Side-chain replacements in a nanobody against a Methanosarcinales nucleotidyl transferase domain

The binder covers a helix with exposed aromatic and aliphatic side chains, the loop and short strand that follow it, and a nearby acidic loop. This surface belongs to a polymerase nucleotidyl transferase domain-containing protein from unclassified Methanosarcinales. All structures and outcomes here come from computation, and none from measurement.

Target sequence: MGKERSKLIKSLKEFKDIICQKYDIKEVILFGSQVSGTADEESDVDLIVVGDEFKDKSPLKRPFELYLEWTMDYPVDFLCYTPEEFEEKRNEISIVRHAIHEGIAI

Starting nanobody: QVQLVESGGGLVQAGDSLRLSCAASGRTLSTIFDAWFRQAPGKEREFVAAILEKYGVLYYADSVRGRFTISKDNAKNTVNLRMNSLKSEDTAIYYCAAKGIVIDESSGRRVQKLYWGQGTQVTVSS

The predicted pose of the binder on its target:
Amino acid sequence: MGKERSKLIKSLKEFKDIICQKYDIKEVILFGSQVSGTADEESDVDLIVVGDEFKDKSPLKRPFELYLEWTMDYPVDFLCYTPEEFEEKRNEISIVRHAIHEGIAI
Amino acid sequence: QVQLVESGGGLVQAGDSLRLSCAASGRTLSTIFDAWFRQAPGKEREFVAAILEKYGVLYYADSVRGRFTISKDNAKNTVNLRMNSLKSEDTAIYYCAAKGIVIDESSGRRVQKLYWGQGTQVTVSS
């Protein structure tokens, strides 16, 4: 992991702090190209976000407030789960299971 | 560079309808959301409506659900807010916002940016 990934992780920790203060968020996991070592300066940031904040929201509406709070220039994608959904996805052959094994908890 | 300009505000009576438009100049590579917010005197800016573009999902604040309709005209590159059954509580400055991916001119890189318009006043009298 180079200096770019270390700076990204620091920025993501700041983002996590902001959203955890405003919303009922428990976990943020970085996955995808930023973790696999193929990332360049134009690579998207892929995040799993877990929290009770999403319990009463349609899955398709969940990312909106996160996009609003996202002030970094990196393009970002969010996969948003309740804790219960996250545990179910962890126990399936899924992108979430893969992300847990290869991702970086923020 | 993207710039957003709202139009269509004005003074109307309670129960009336009004249509706001947000014209975008410039283009994004892709749009994450288009939205309307509003700010009443002495209050914080609040969410009104959004189009979450990946799946075309419409999202409304509870206070406007069933009365307001957000839509996008891709040919004109405008985002519209049709406001029916207006109430005095709807009096505010209305702002459009757009978040999308653009090419940063100085670096040539893909970057994610949030753009705001200057606002248009809507006043609803009894």

Numbering runs sequentially along each chain, without an antibody scheme. Each variant is built from and compared with the parent, the best design up to that point.

The first variant is p.Phe33Tyr/p.Gly108Met/p.Gln112Phe. In CDR1, Phe33 rests on target Phe64 and Tyr67. In CDR3, Gly108 grazes target Glu42, while Gln112 lies against target Pro75 and makes a backbone hydrogen bond with Asp73. When these replacements are modeled, the complex is destabilized. Phe112 adds target Tyr67, Trp70 and Val76, and Tyr33 reaches target Leu68, but binder Phe37 and Leu52 lose helix contacts. A rigid ring at 112 may shift the binder's seating, although its effect is not isolated.

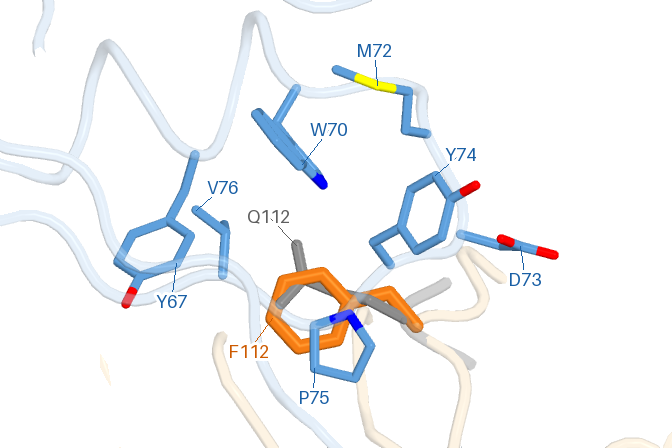
The p.Gln112Phe replacement, old side chain in gray and new in orange, with target residues including Tyr67, Trp70 and Pro75 in blue. Each close-up shows one of several predicted models, with close polar atoms joined by dashes; only those that persist from model to model count as bonds in the text.

In p.Val111Tyr/p.Gln112Met/p.Lys113Arg, all three original residues meet target Asp73: Val111 by packing, Gln112 through its backbone and Lys113 by a salt bridge. The variant looks like a better binder than the parent in the prediction, and becomes the new parent. Each of those interactions survives, and Met112 now touches target Tyr67 and Val76 as well as Pro75. A flexible, nonpolar chain plausibly suits this hydrophobic patch better than an amide, though the other replacements may contribute.

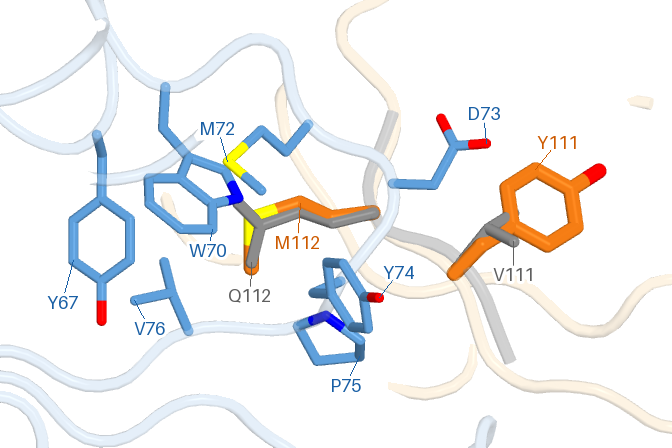
The p.Val111Tyr/p.Gln112Met replacements beside target Tyr67, Asp73, Pro75 and Val76.

Next comes p.Phe33Val/p.Arg109His/p.Arg113Ala. The parent's Phe33 covers target Phe64, Tyr67 and Leu68, Arg109 hydrogen-bonds to the backbone of target Glu41, and Arg113 pairs with target Asp73. Against this target, the variant is predicted to be a far worse binder than the parent. His109 hydrogen-bonds to target Glu42, but Val33 only skims the helix, Ala113 loses the salt bridge, and binder Phe37 and Leu52 lose their helix packing. Thinner hydrophobic cover and less positive charge near the acidic loops probably both matter.

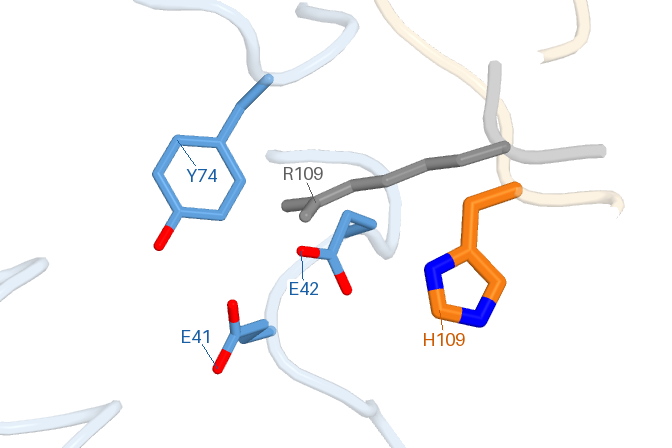
The p.Arg109His replacement with target Glu41, Glu42 and Tyr74.

The pair p.Phe33Leu/p.Arg113Tyr again replaces the ring on the target helix and the arginine at target Asp73. It severely compromises predicted affinity. The binder cannot be placed reliably, so its new contacts are unknown. Leucine may be a poor substitute for a flat ring among aromatic neighbors, and tyrosine cannot supply a salt bridge.

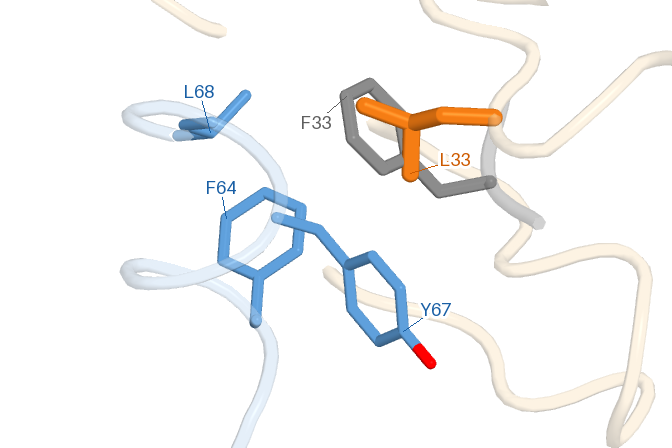
The p.Phe33Leu replacement with target Phe64, Tyr67 and Leu68.

With p.Val57Tyr/p.Tyr59Met/p.Met112Tyr, the changes extend to CDR2. Val57 touches target Leu60 and Lys61, Tyr59 lies along target Lys61 and Phe64 and hydrogen-bonds to Glu65, and Met112 occupies the patch around target Pro75. The computed verdict is strongly detrimental. No dependable binding arrangement emerges. Crowding by the new rings at 57 or 112 is one possible cause.

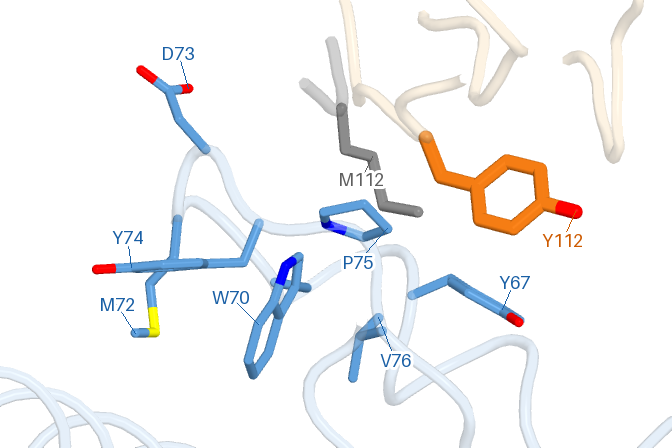
The p.Met112Tyr replacement among target Tyr67, Trp70, Pro75 and Val76.

The p.Tyr111Val/p.Met112Leu/p.Arg113Lys variant restores the starting residues at two positions facing target Asp73, and puts leucine where methionine spans target Tyr67, Pro75 and Val76. The prediction is a probable wash, so the parent stays. Leu112 keeps target Pro75 and the backbone bond, Val111 still meets target Asp73, and Lys113 has no lasting partner. Since this sequence differs from the start only at 112, a nonpolar aliphatic residue there seems enough to match the earlier gain.

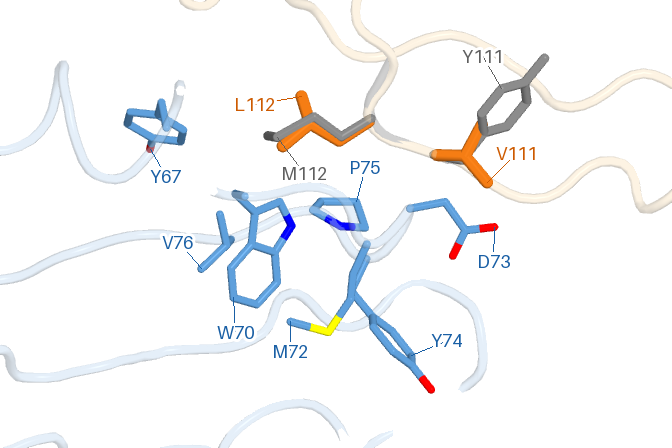
The p.Tyr111Val/p.Met112Leu replacements near target Tyr67, Asp73 and Pro75.

In p.Ile32Phe/p.Met112Asn, both outgoing residues lean on target Tyr67. Modeling the pair yields a less stable complex. Phe32 spreads onto target Trp70, Pro75 and Val76, while Asn112 turns to hydrogen-bond with the backbone of target Trp70 and Met72. Binder Lys54 gains a salt bridge to target Asp77, but Arg110 loses its bridge to target Asp44. The new polar contacts apparently do not repay this rearrangement.

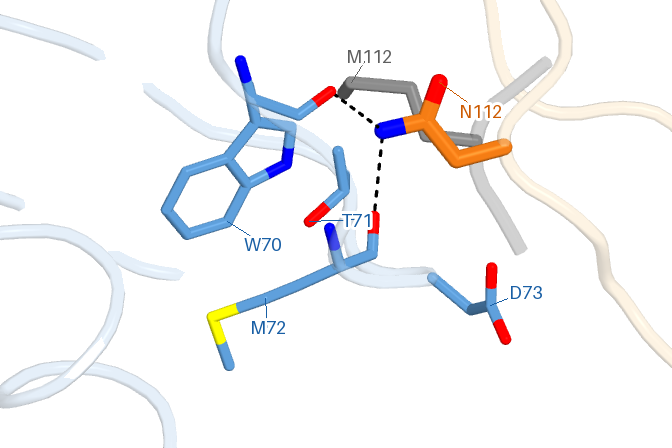
The p.Met112Asn replacement with target Trp70, Thr71, Met72 and Asp73, the old binder overlaid on the new pose.

The p.Tyr59Phe/p.Ser107Thr/p.Met112Tyr variant removes the hydroxyl from a tyrosine bonded to target Glu65, enlarges a serine that brushes target Glu42, and replaces the methionine on target Pro75. It looks like a much worse binder than the parent in the model. Its position on the target is too uncertain for contacts to be read. Suspicion falls on Tyr112, since each variant with a ring there has lost ground, though always alongside other changes.

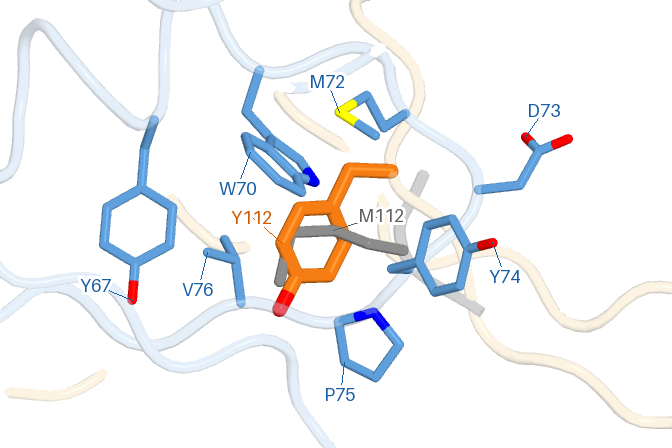
The p.Met112Tyr replacement facing target Tyr67, Trp70, Asp73 and Pro75.

In p.Ser30Glu/p.Val57Ala, Ser30 has no persistent target contact and Val57 sits on target Leu60 and Lys61. The variant is expected to bind about as well as the parent, which is kept. Ala57 holds only Leu60, while binder Tyr55 gains target Pro63 and Tyr67, and Lys54 pairs with target Asp77. These gains may be offset as binder Tyr59 leaves target Lys61 and Arg113 loses its salt bridge.

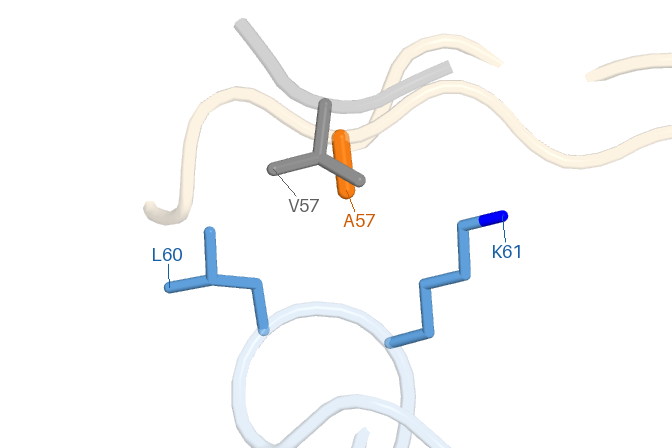
The p.Val57Ala replacement beside target Leu60 and Lys61.

The single replacement p.Tyr59Ile removes the tyrosine that contacts target Lys61, Phe64 and Glu65. It boosts predicted affinity and is carried forward. Ile59 keeps Lys61 and Phe64 but gives up Glu65, hydrogen bond included. A compact, branched side chain probably fits well against the phenyl ring and the lysine's hydrocarbon stem, and a hydrogen bond that competes with water may be worth little.

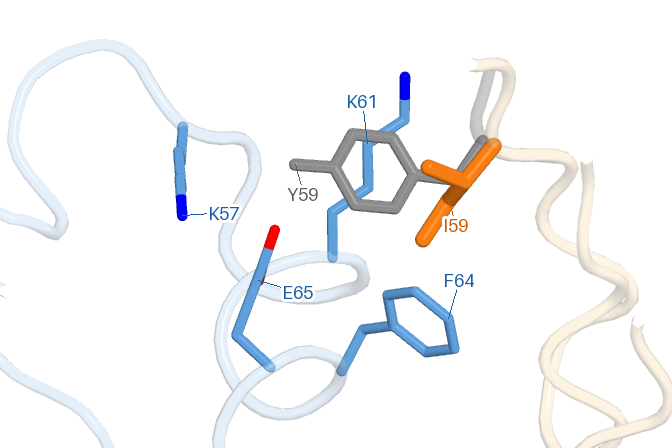
The p.Tyr59Ile replacement with target Lys61, Phe64 and Glu65.

The p.Val57Ala/p.Leu114Glu variant shortens the valine on target Leu60 and Lys61 and puts a charge at a CDR3 position that makes no regular target contact. The computed verdict is beneficial, and this becomes the parent. Ala57 again keeps Leu60, binder Tyr55 settles on target Pro63 and hydrogen-bonds to Tyr67, and Lys54 bridges to target Asp77. The smaller residue may let CDR2 sit closer. However, it brought no net gain in its earlier pairing, and Glu114 finds no stable partner, so neither earns the credit alone.

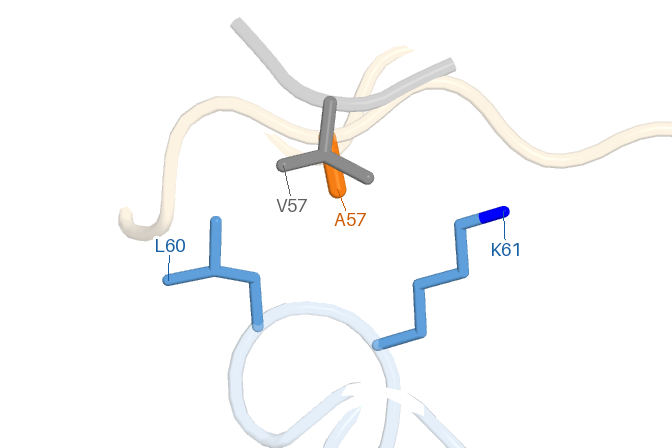
The p.Val57Ala replacement against target Leu60 and Lys61.

In p.Arg113Lys, the outgoing arginine by now only grazes target Asp73. The predicted effect is probably negligible, and arginine is retained. Lys113 makes no sustained contact, while binder Arg109 forms a salt bridge with Asp73. That aspartate seems able to take its positive partner from more than one CDR3 position.

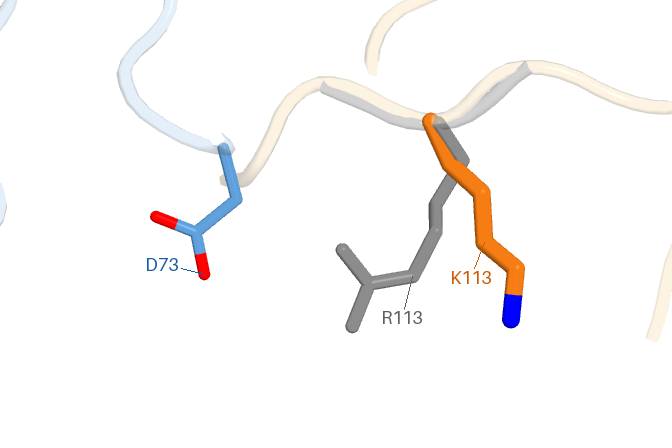
The p.Arg113Lys replacement near target Asp73.

The pair p.Lys54Arg/p.Tyr111Leu changes the lysine on target Tyr67 and Asp77 and the tyrosine on target Asp73. When it is modeled, the stability of the complex is essentially unaffected, and the parent stands. Arg54 keeps the Asp77 salt bridge and hydrogen-bonds to target Tyr67 and the Val76 backbone, whereas Leu111 hardly reaches Asp73. The two effects may cancel, or both may be small.

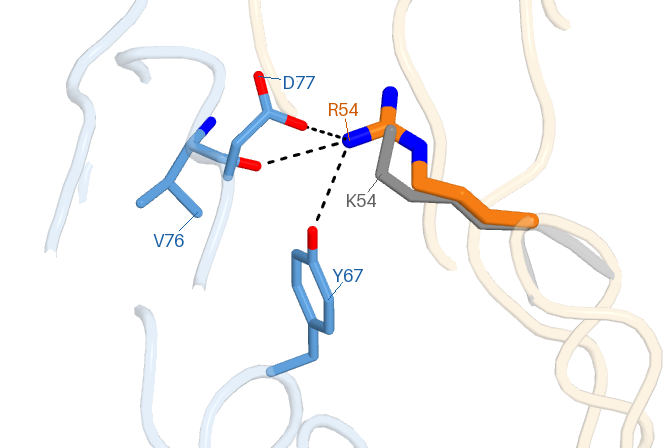
The p.Lys54Arg replacement with target Tyr67, Val76 and Asp77.

In p.Ser30Glu/p.Phe33Tyr, the serine lacks a fixed partner and the phenylalanine covers target Phe64, Tyr67 and Leu68. The modeled variant looks like neither a better nor a worse binder than the parent, and is not adopted. Tyr33 keeps the same neighbors and Glu30 remains free. The aromatic ring appears to be what counts at 33, with the hydroxyl tolerated.

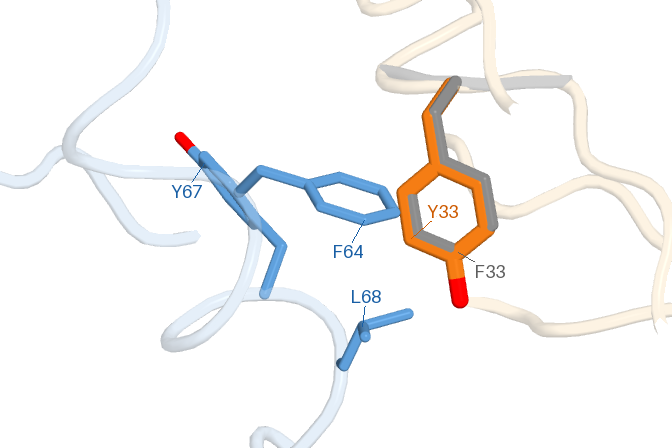
The p.Phe33Tyr replacement over target Phe64, Tyr67 and Leu68.

The p.Ile32Val/p.Tyr55Ile/p.Ala57Arg variant acts along the target helix, where binder Ile32 meets Tyr67, binder Tyr55 spans Leu60, Pro63 and Tyr67, and binder Ala57 touches Leu60. It is predicted to bind far worse than the parent. No trustworthy complex results. Smaller residues at 32 and 55 could strip away packing, and Arg57 would bring bulk and positive charge close to target Lys61.

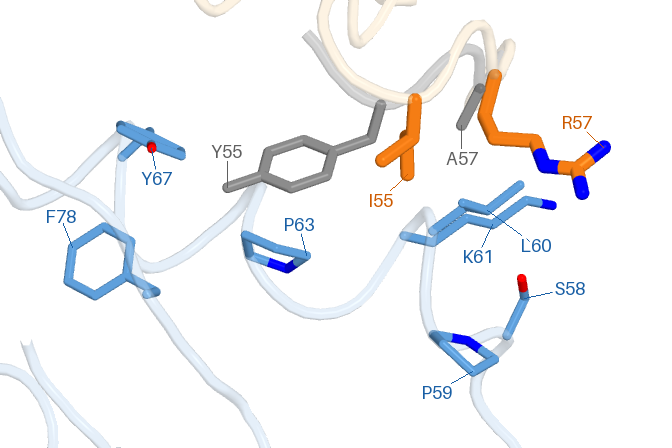
The p.Tyr55Ile/p.Ala57Arg replacements with target Leu60, Lys61, Pro63 and Tyr67, the variant overlaid on the parent's pose.

In p.Phe33Val/p.Ile59Trp, both original residues press on target Phe64. The pair sharply reduces expected affinity. The binding mode is unresolved, so contacts offer no explanation. Valine is probably too small at 33, as its earlier appearance suggests, and tryptophan may be too large at 59.

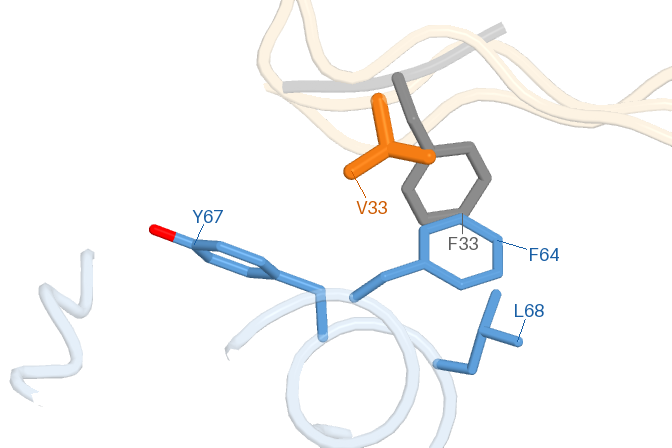
The p.Phe33Val replacement with target Phe64, Tyr67 and Leu68.

The best design overall carries p.Val57Ala/p.Tyr59Ile/p.Val111Tyr/p.Gln112Met/p.Lys113Arg/p.Leu114Glu. It is predicted to bind far better than the starting nanobody, and its interface is modeled with confidence.

Final nanobody: QVQLVESGGGLVQAGDSLRLSCAASGRTLSTIFDAWFRQAPGKEREFVAAILEKYGALIYADSVRGRFTISKDNAKNTVNLRMNSLKSEDTAIYYCAAKGIVIDESSGRRYMREYWGQGTQVTVSS

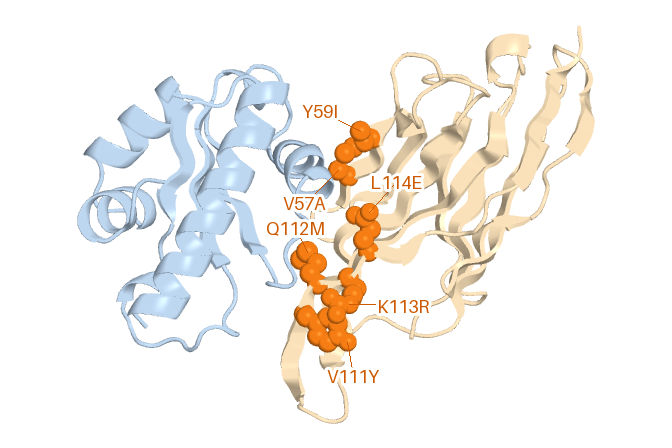
The whole final complex, with the target in pale blue, the binder in pale orange and side chains that differ from the start as orange spheres.

The predictions favor a binder that covers target Phe64 and Tyr67 with closely fitting hydrophobic side chains. That means phenylalanine or tyrosine at binder position 33 and isoleucine at 59, supported by Ile32, Phe47, Ala50 and Leu52. In CDR2, the favored arrangement has a small residue at 57, Tyr55 along the helix, and lysine or arginine at 54 facing target Asp77. In CDR3, position 112 does best with methionine or leucine on target Pro75 and its backbone bonded to Asp73, while binder Lys99 bonds to the target backbone and Arg110 pairs with target Asp44. Positions 30 and 111 appear tolerant, and 113 accepts lysine or arginine.

The predictions disfavor aliphatic residues at 33, rings or polar amides at 112, bulk at 57, tryptophan at 59, loss of Tyr55 and loss of the charge at 113. These cautions all come from combined replacements, and those at 33 and 112 recur most often.